Design steps for a minibinder against a uroporphyrinogen III synthase domain protein

The target was a tetrapyrrole biosynthesis uroporphyrinogen III synthase domain-containing protein from Alphaproteobacteria.

Target sequence: MNVFVVREIKDAFETVRDLEKIGINAKPLPITKCNYKKIPNHKIKYDFILLTSVKSIMIFIRFIDLYKKIHSTIPKIFTVGIETANALKKNSFKNFFVSKGNSHNLSELVISHTKIYSKGLWLCGLHRKRVLKTKLLENKRFLKEKIVYEMAFRDISKNSQIDEKECFSNNVFIVNSSRNIQLLTETLKKLKTFENFLKKSKIFCMSPNIKEEALSLGWKNILILKKNSRKSFLKEVKMILDSN

Starting binder: MDDDDELIDLDGDFVLDAVPIVSPSGSVLRLRAVFRNGEQMSKLIIDSPGKRRRVFYFTDEDKAVNLADYLRKQ

Predicted complex (target, then binder):
């Protein structure tokens, strides 16, 4: 049995490490790589900053250190999810808001803690949903989007991280986004044994949206993991694999 | 003033991207993004029991990934 973790390079290695700590032998399948962009203009004054991924945190730290030198106040900081919040805590930030993991909850949190006409900065990725900006603008909060990272495709078929013989194994692919199931599928299409992967492999995914995407791409065996926290996610994977 | 005119290049290590992997032999691996002369590279740090720290820099991130994947099983 092969358990593949289909994520960005560093996230894949981290998840494999955590699975191995609980007795699951797993393999990283780093389908994307993180390309970081330049630090945005710190001379512009902002009332709030949005951080929706751990990938933005190091650029944010560099940005805010420069910002503090020339502005008398720092913006209110809004984050999404426990991983981003923990990264801020590890870097000695104490004063920030943490939203649940959807754009509606984040927009409501911003609106409830800012005045109308507030100007925000979103340190974001290239691949992002635009509904957050639209929602804030409807409530007269302005949001400047600055792309500070890109999750670029990485062709794992060229790097011998999965080969055609793997189609005869019992394979599990753990996939955390609709984009990553698309990229995995496109990569495996290059293999002669692609149809065998689709029919035999199991997809463990995080949401109904990912399951629907996987079905549309031809995957046959898809399980939605019931837990959304990192700790409960790892335990649920172990329970399912141990019961089989 | 144009936002693009005030962009600042990244330099040095991105510590938050370090993933401490412990191999069966007790080696600790850290894979980081690092910027040198404005260029993103991969840095692999290897701390093995009884040995000096080894540090490798890769412009080809695939080589860094392949080495890290091999070493984490040693």
């Amino acid at each position: 049995m092969n358990v593949f973790v289909v994520r960005e390079i560093k996230d894949a290695f981290e998840t494999v490490r955590d699975l191995e700590k609980i007795g699951i032998n797993a393999k990283p399948l780093p389908i994307t790589k993180c390309n970081y962009k330049k630090i945005p203009n710190h001379k512009i004054k902002y009332d709030f900053i949005l951080l929706t991924s751990v990938k933005s945190i190091m650029i944010f730290i560099r940005f805010i250190d420069l910002y503090k030198k020339i502005h008398s106040t720092i913006p209110k900081i809004f984050t999404v999810g426990i991983e981003t919040a923990n990264a801020l805590k590890k870097n000695s930030f104490k004063n920030f808001f943490v939203s649940k993991g959807n754009s509606h909850n984040l927009s409501e949190l911003v609106i409830s803690h800012t005045k109308i006409y507030s100007k925000g900065l979103w340190l974001c990725g290239l691949h992002r949903k635009r509904v957050l900006k639209t929602k804030l603008l409807e409530n007269k909060r302005f949001l400047k989007e600055k792309i500070v990272y890109e999750m670029a495709f990485r062709d794992i078929s060229k790097n011998s991280q999965i080969d055609e013989k793997e189609c005869f194994s019992n394979n599990v692919f753990i996939v955390n986004s609709s984009r990553n199931i698309q990229l995995l599928t496109e990569t495996l299409k290059k293999l002669k044994t692609f149809e065998n992967f689709l029919k035999k492999s199991k997809i463990f995914c995080m949401s109904p949206n990912i399951k629907e995407e996987a079905l549309s791409l031809g995957w046959k065996n898809i399980l939605i993991l019931k837990k959304n926290s990192r700790k409960s996610f790892l335990k649920e994977v172990k329970m399912i694999l141990d019961s089989n | 003033m144009d936002d693009d005119d005030e962009l600042i290049d990244l330099d040095g290590d991105f510590v938050l991207d370090a993933v401490p992997i412990v191999s069966p032999s007790g080696s600790v691996l850290r894979l980081r993004a690092v910027f040198r002369n404005g260029e993103q590279m991969s840095k692999l740090i290897i701390d093995s029991p009884g040995k000096r720290r080894r540090v490798f820099y890769f412009t080809d991130e695939d080589k860094a990934v392949n080495l890290a994947d091999y070493l984490r099983k040693q």

All structures here were predicted, and every binding outcome came from scoring those models rather than from measurement.

Step 1 made the swaps A33->G and Q40->E in the starting binder, and predicted binding was greatly reduced. On neighbouring strands, A33 had rested against target Y36, while Q40 had hydrogen-bonded to the backbone of target C34 and Y36. The variant could not be placed reliably. Losing either the alanine methyl or the glutamine's hydrogen-bond donor may have been responsible. The starting design remained the current lead.

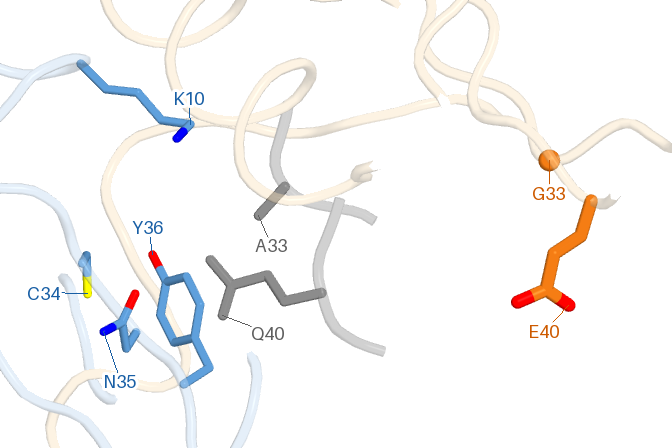
Q40->E and A33->G laid onto the earlier pose near target K10, C34 and Y36, with old side chains gray, new ones orange and target residues blue. Only one of the repeated predictions is pictured each time, with dashes for its possible hydrogen bonds; the text goes by what most predictions agree on, which may be fewer bonds.

Step 2 tried M1->F with D62->N, which was inferior by the score and was dropped. Binder position 1 had no lasting contact either way. In the binder's helix, D62 had formed a salt bridge with target R154, whereas N62 hydrogen-bonded to target R154 and N159. Neutral bonds may have been a poor substitute for the charge pair.

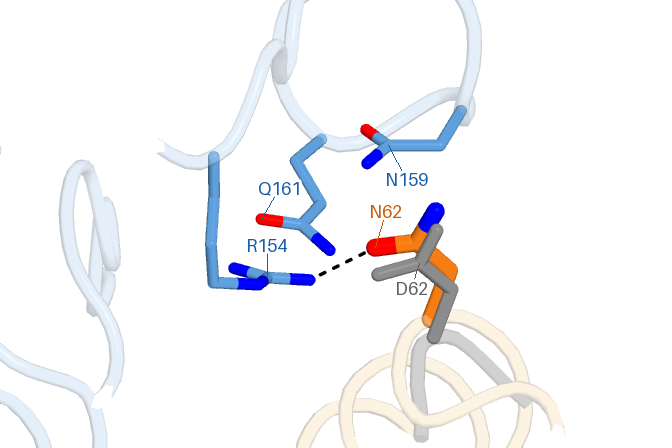
D62->N beside target R154, N159 and Q161.

Step 3 combined I8->Y with D69->N, and predicted binding improved. Binder loop residue 8 exchanged its packing and backbone bond with target I39 for a hydrogen bond to target R62. Binder N69 still touched target F13 but left P28. The pose shifted, and binder D17 gained a salt bridge to target K10. Neither swap could be credited alone, and both entered the current lead.

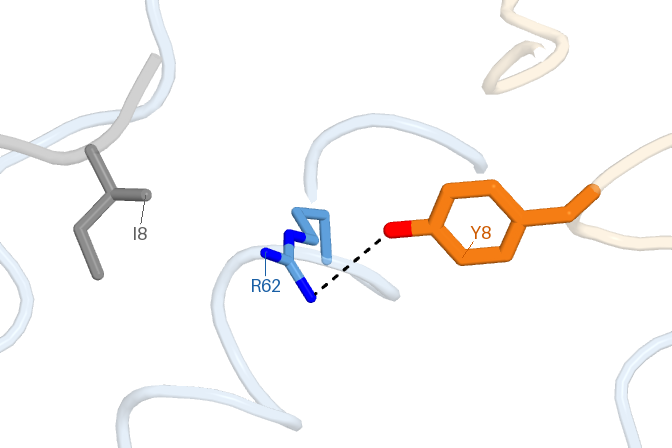
I8->Y near target R62, with the old binder laid onto the new pose.

In step 4, D17->F weakened the modelled interaction and was not kept. On the binder's first strand, D17 had paired with target K10 and hydrogen-bonded to target Y36, despite lying near the like charge of target E8. Phenylalanine retained only the packing against K10, suggesting that the polar bonds outweighed any repulsion.

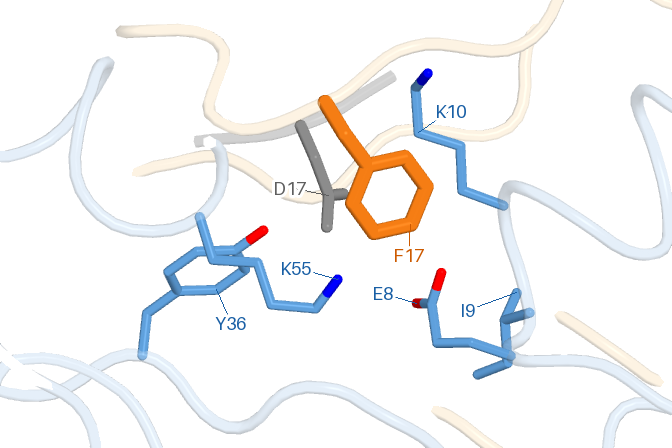
D17->F among target E8, K10, Y36 and K55.

Step 5, L31->N with Q40->N, was computed to be highly unfavorable and was discarded. No dependable pose emerged. Binder L31, on the second strand, had lain against target K10 and F13, a nonpolar contact that asparagine would probably make poorly. At binder position 40, the shorter amide may have failed to reach the target backbone.

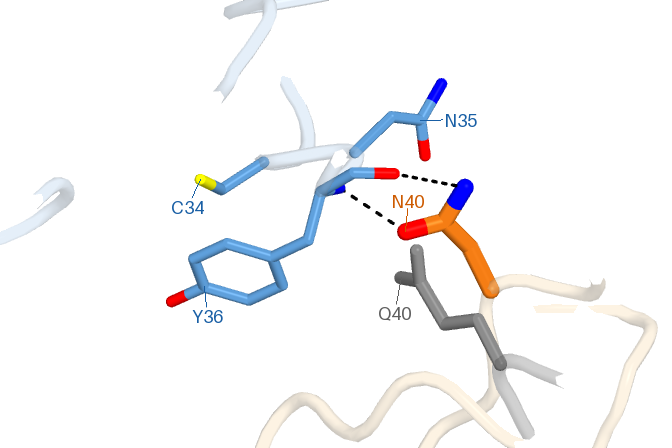
Q40->N beside target C34, N35 and Y36.

Step 6 made the single swap I21->V, and predicted binding fell sharply, so isoleucine stayed. Valine still touched target F13, but on the same strand binder V19 lost target E14 and binder P20 lost its backbone hydrogen bond to target R17. The extra carbon of isoleucine may have helped seat this stretch of strand.

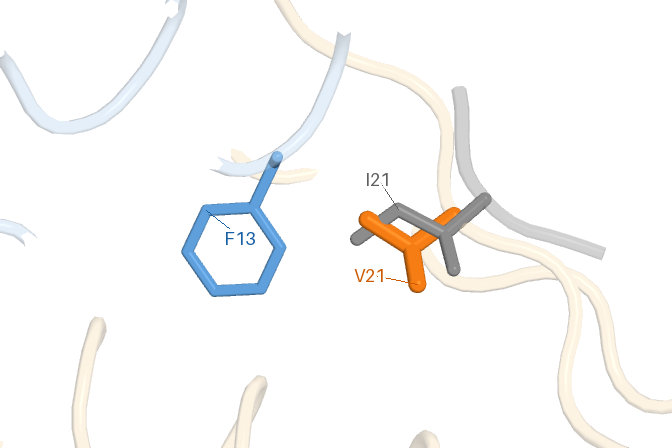
I21->V against target F13.

Step 7 introduced E61->D, which was superior by the score and joined the current lead. This binder helix residue stayed against target I9, but its salt bridge moved from target K10 to K33. Binder D17 also switched, from target K10 to K55, and binder V65 gained target P30. The shorter acid apparently allowed a better arrangement of charge pairs.

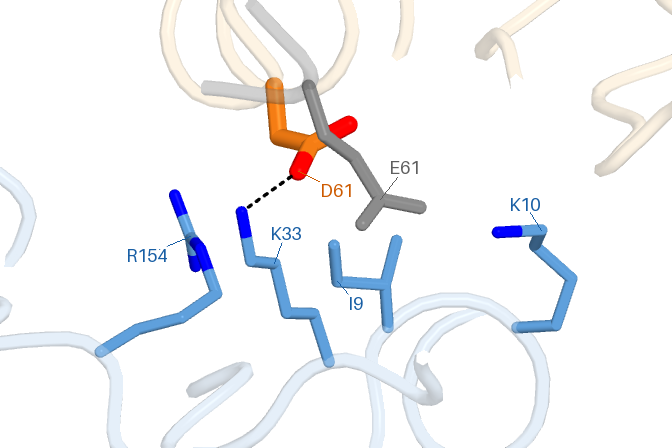
E61->D with target I9, K10, K33 and R154.

With D61->H in step 8, the modelled interaction became much weaker, and aspartate was retained. Histidine lost the salt bridge to target K33 and only grazed target I9, while binder D17 lost its pairing with target K55. Of the three residues tried here, a short acid seemed to suit the nearby lysines best.

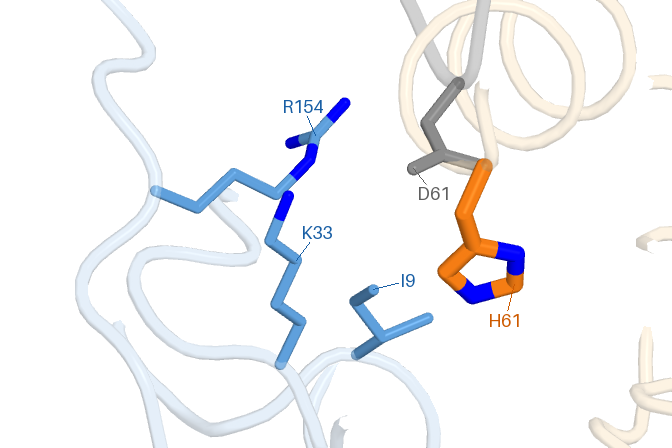
D61->H near target I9, K33 and R154.

Step 9 paired I21->L with V65->I; predicted binding was reduced, and neither was kept. Binder L21 added target R17 to its contact with F13, and binder I65 added target Q161 to I9, F13 and P30. Binder Q40 stopped packing against target Y36, but the contacts gave no clear explanation for the decline.

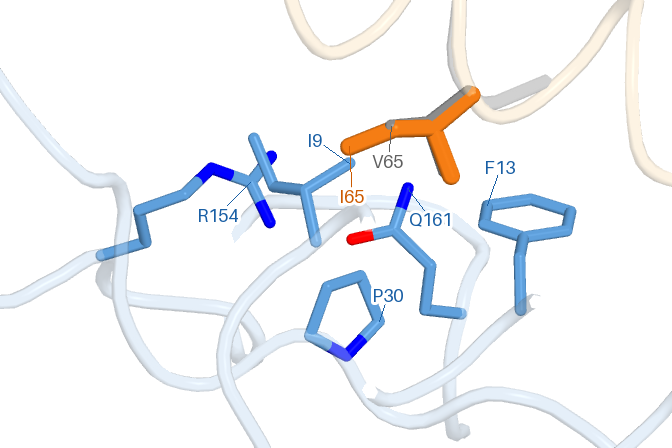
V65->I among target I9, F13, P30 and Q161.

Step 10, D5->E, left predicted binding essentially unchanged, and the current lead stood. The binder's loop aspartate had only brushed target K90, and glutamate found no consistent partner, so there was probably little to gain or lose.

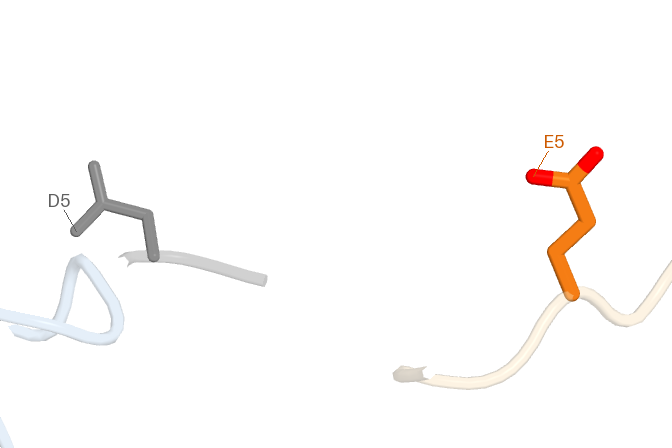
D5->E, with the old binder laid onto the new pose and no target residue near enough to draw.

Step 11 brought in D17->W and A33->Y, a pair computed to be unfavorable and set aside. Binder W17 lay against target I9, K10 and Y36, and binder Y33 also pressed on Y36. However, the salt bridge to target K55 disappeared, and binder F35 lost target Y36. As in step 4, aromatic packing seemed unable to replace the acid, although the tyrosine may have shared the blame.

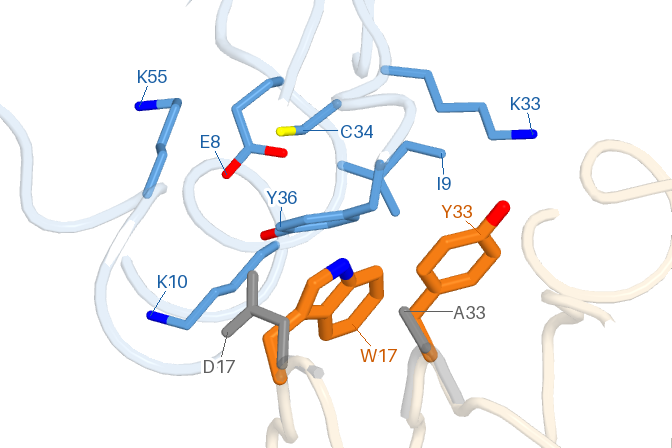
D17->W and A33->Y near target I9, K10, Y36 and K55.

Step 12 tested L16->P with A33->D, and the result was inferior by the score. Binder residue 16 left target Y36 and I59 for M58. Binder D33 gained a salt bridge to target K10 but sat near the acidic target E8, and the pose moved. Proline may have distorted the strand, or the added charge may have been unwelcome. Neither swap went forward.

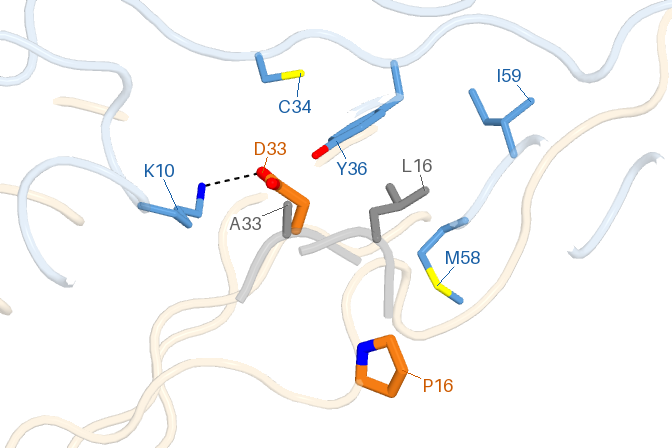
A33->D and L16->P with target K10, Y36, M58 and I59.

In step 13, P20->T and L31->Y strengthened the modelled interaction, and both passed into the current lead. Binder T20 preserved the backbone bond to target R17, while residue 31 went from touching target K10 and F13 to I9 and K10. Binder D17 regained its salt bridge to target K10, and binder I21 reached target R17. A strand-friendly threonine, the broader aromatic side chain or both could have helped.

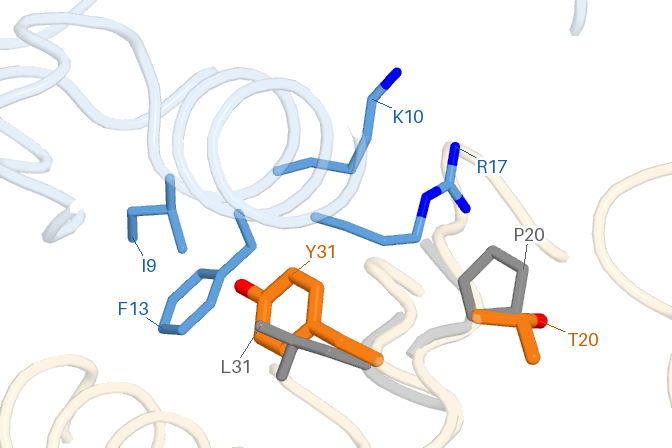
L31->Y and P20->T beside target I9, K10, F13 and R17.

Step 14 made E6->I and I21->L, which came out about level by the score and were not adopted. Binder residue 6 stayed at the fringe of the interface, and binder L21 met target F13 and R17 just as isoleucine had. Leucine thus appeared tolerable in this setting, perhaps because it preserved the bulk that valine lacked.

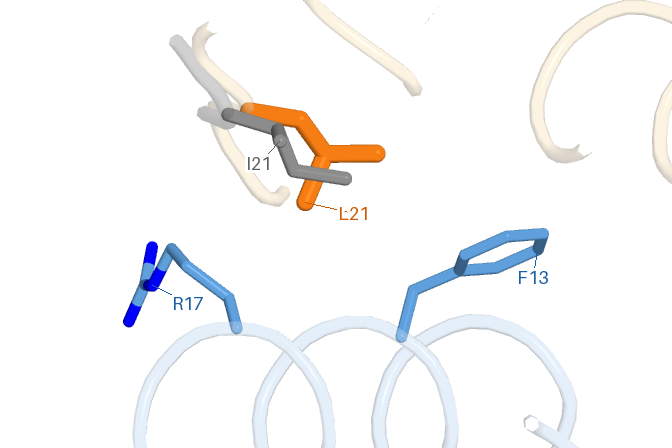
I21->L against target F13 and R17.

Step 15 combined V15->Q with D62->R, and predicted binding dropped, leaving the current lead in place. Binder residue 15 only skimmed target M58 in either form. Binder D62 had held a salt bridge to target R154 and a hydrogen bond to target N159; arginine hardly touched either, and the pose shifted. Together with step 2, this pointed to a preference for negative charge opposite R154.

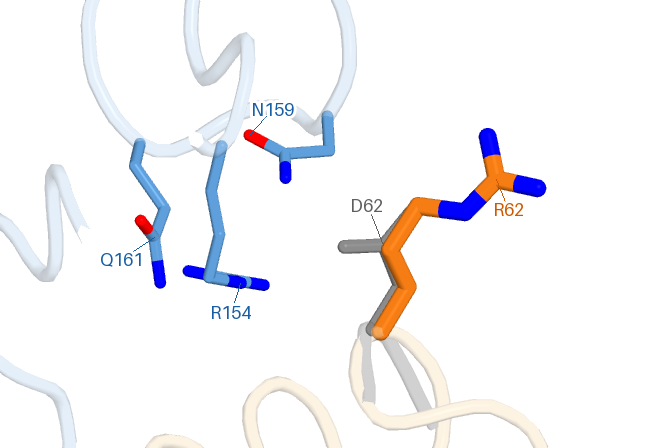
D62->R near target R154, N159 and Q161.

Step 16, D5->Y, was computed to be about neutral and was not taken up. Tyrosine leaned on target K90 as aspartate had, again suggesting that this binder loop position was permissive.

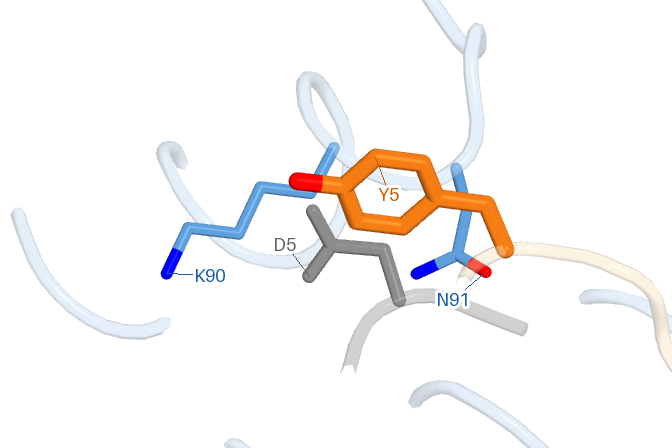
D5->Y beside target K90 and N91.

The best design was the one from step 13, carrying I8->Y, P20->T, L31->Y, E61->D and D69->N. It was far superior to the start by the score, and its interface was predicted with confidence.

Final binder: MDDDDELYDLDGDFVLDAVTIVSPSGSVLRYRAVFRNGEQMSKLIIDSPGKRRRVFYFTDDDKAVNLANYLRKQ

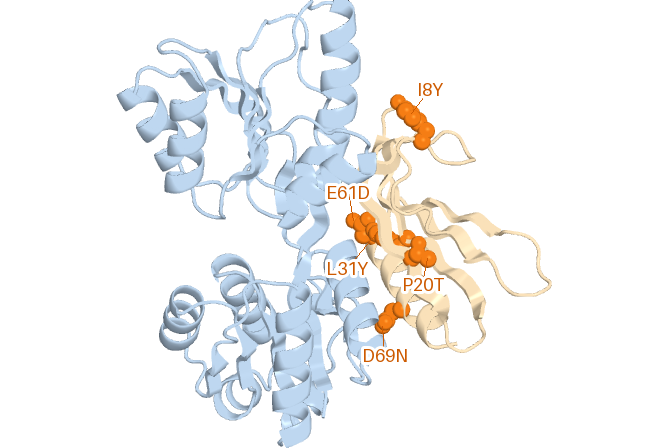
The whole final complex, with the target pale blue, the binder pale orange and side chains that differ from the start as orange spheres.

Overall, the predictions favored short acids facing the target's basic residues: binder D17 at target K10 and K55, binder D61 at target K33, and binder D62 at target R154. They also favored nonpolar cover over target I9 and F13, supplied by binder I21, Y31, V65 and A68. Binder Q40 offered a long amide to the backbone of target C34 and Y36, and binder L16 and F35 packed against that tyrosine. Binder F14, against target M58 and R62, and binder R72, paired with target E20, were present in both the starting and final interfaces but were never varied.

The single swaps argued against an aromatic at binder position 17, histidine at 61 and a smaller side chain at 21. Less directly, the paired swaps argued against removing the acid at binder position 62, shortening or charging Q40, and placing proline at 16. Swaps at loop position 5 made little difference, and added bulk did not improve predicted binding where it cost a salt bridge.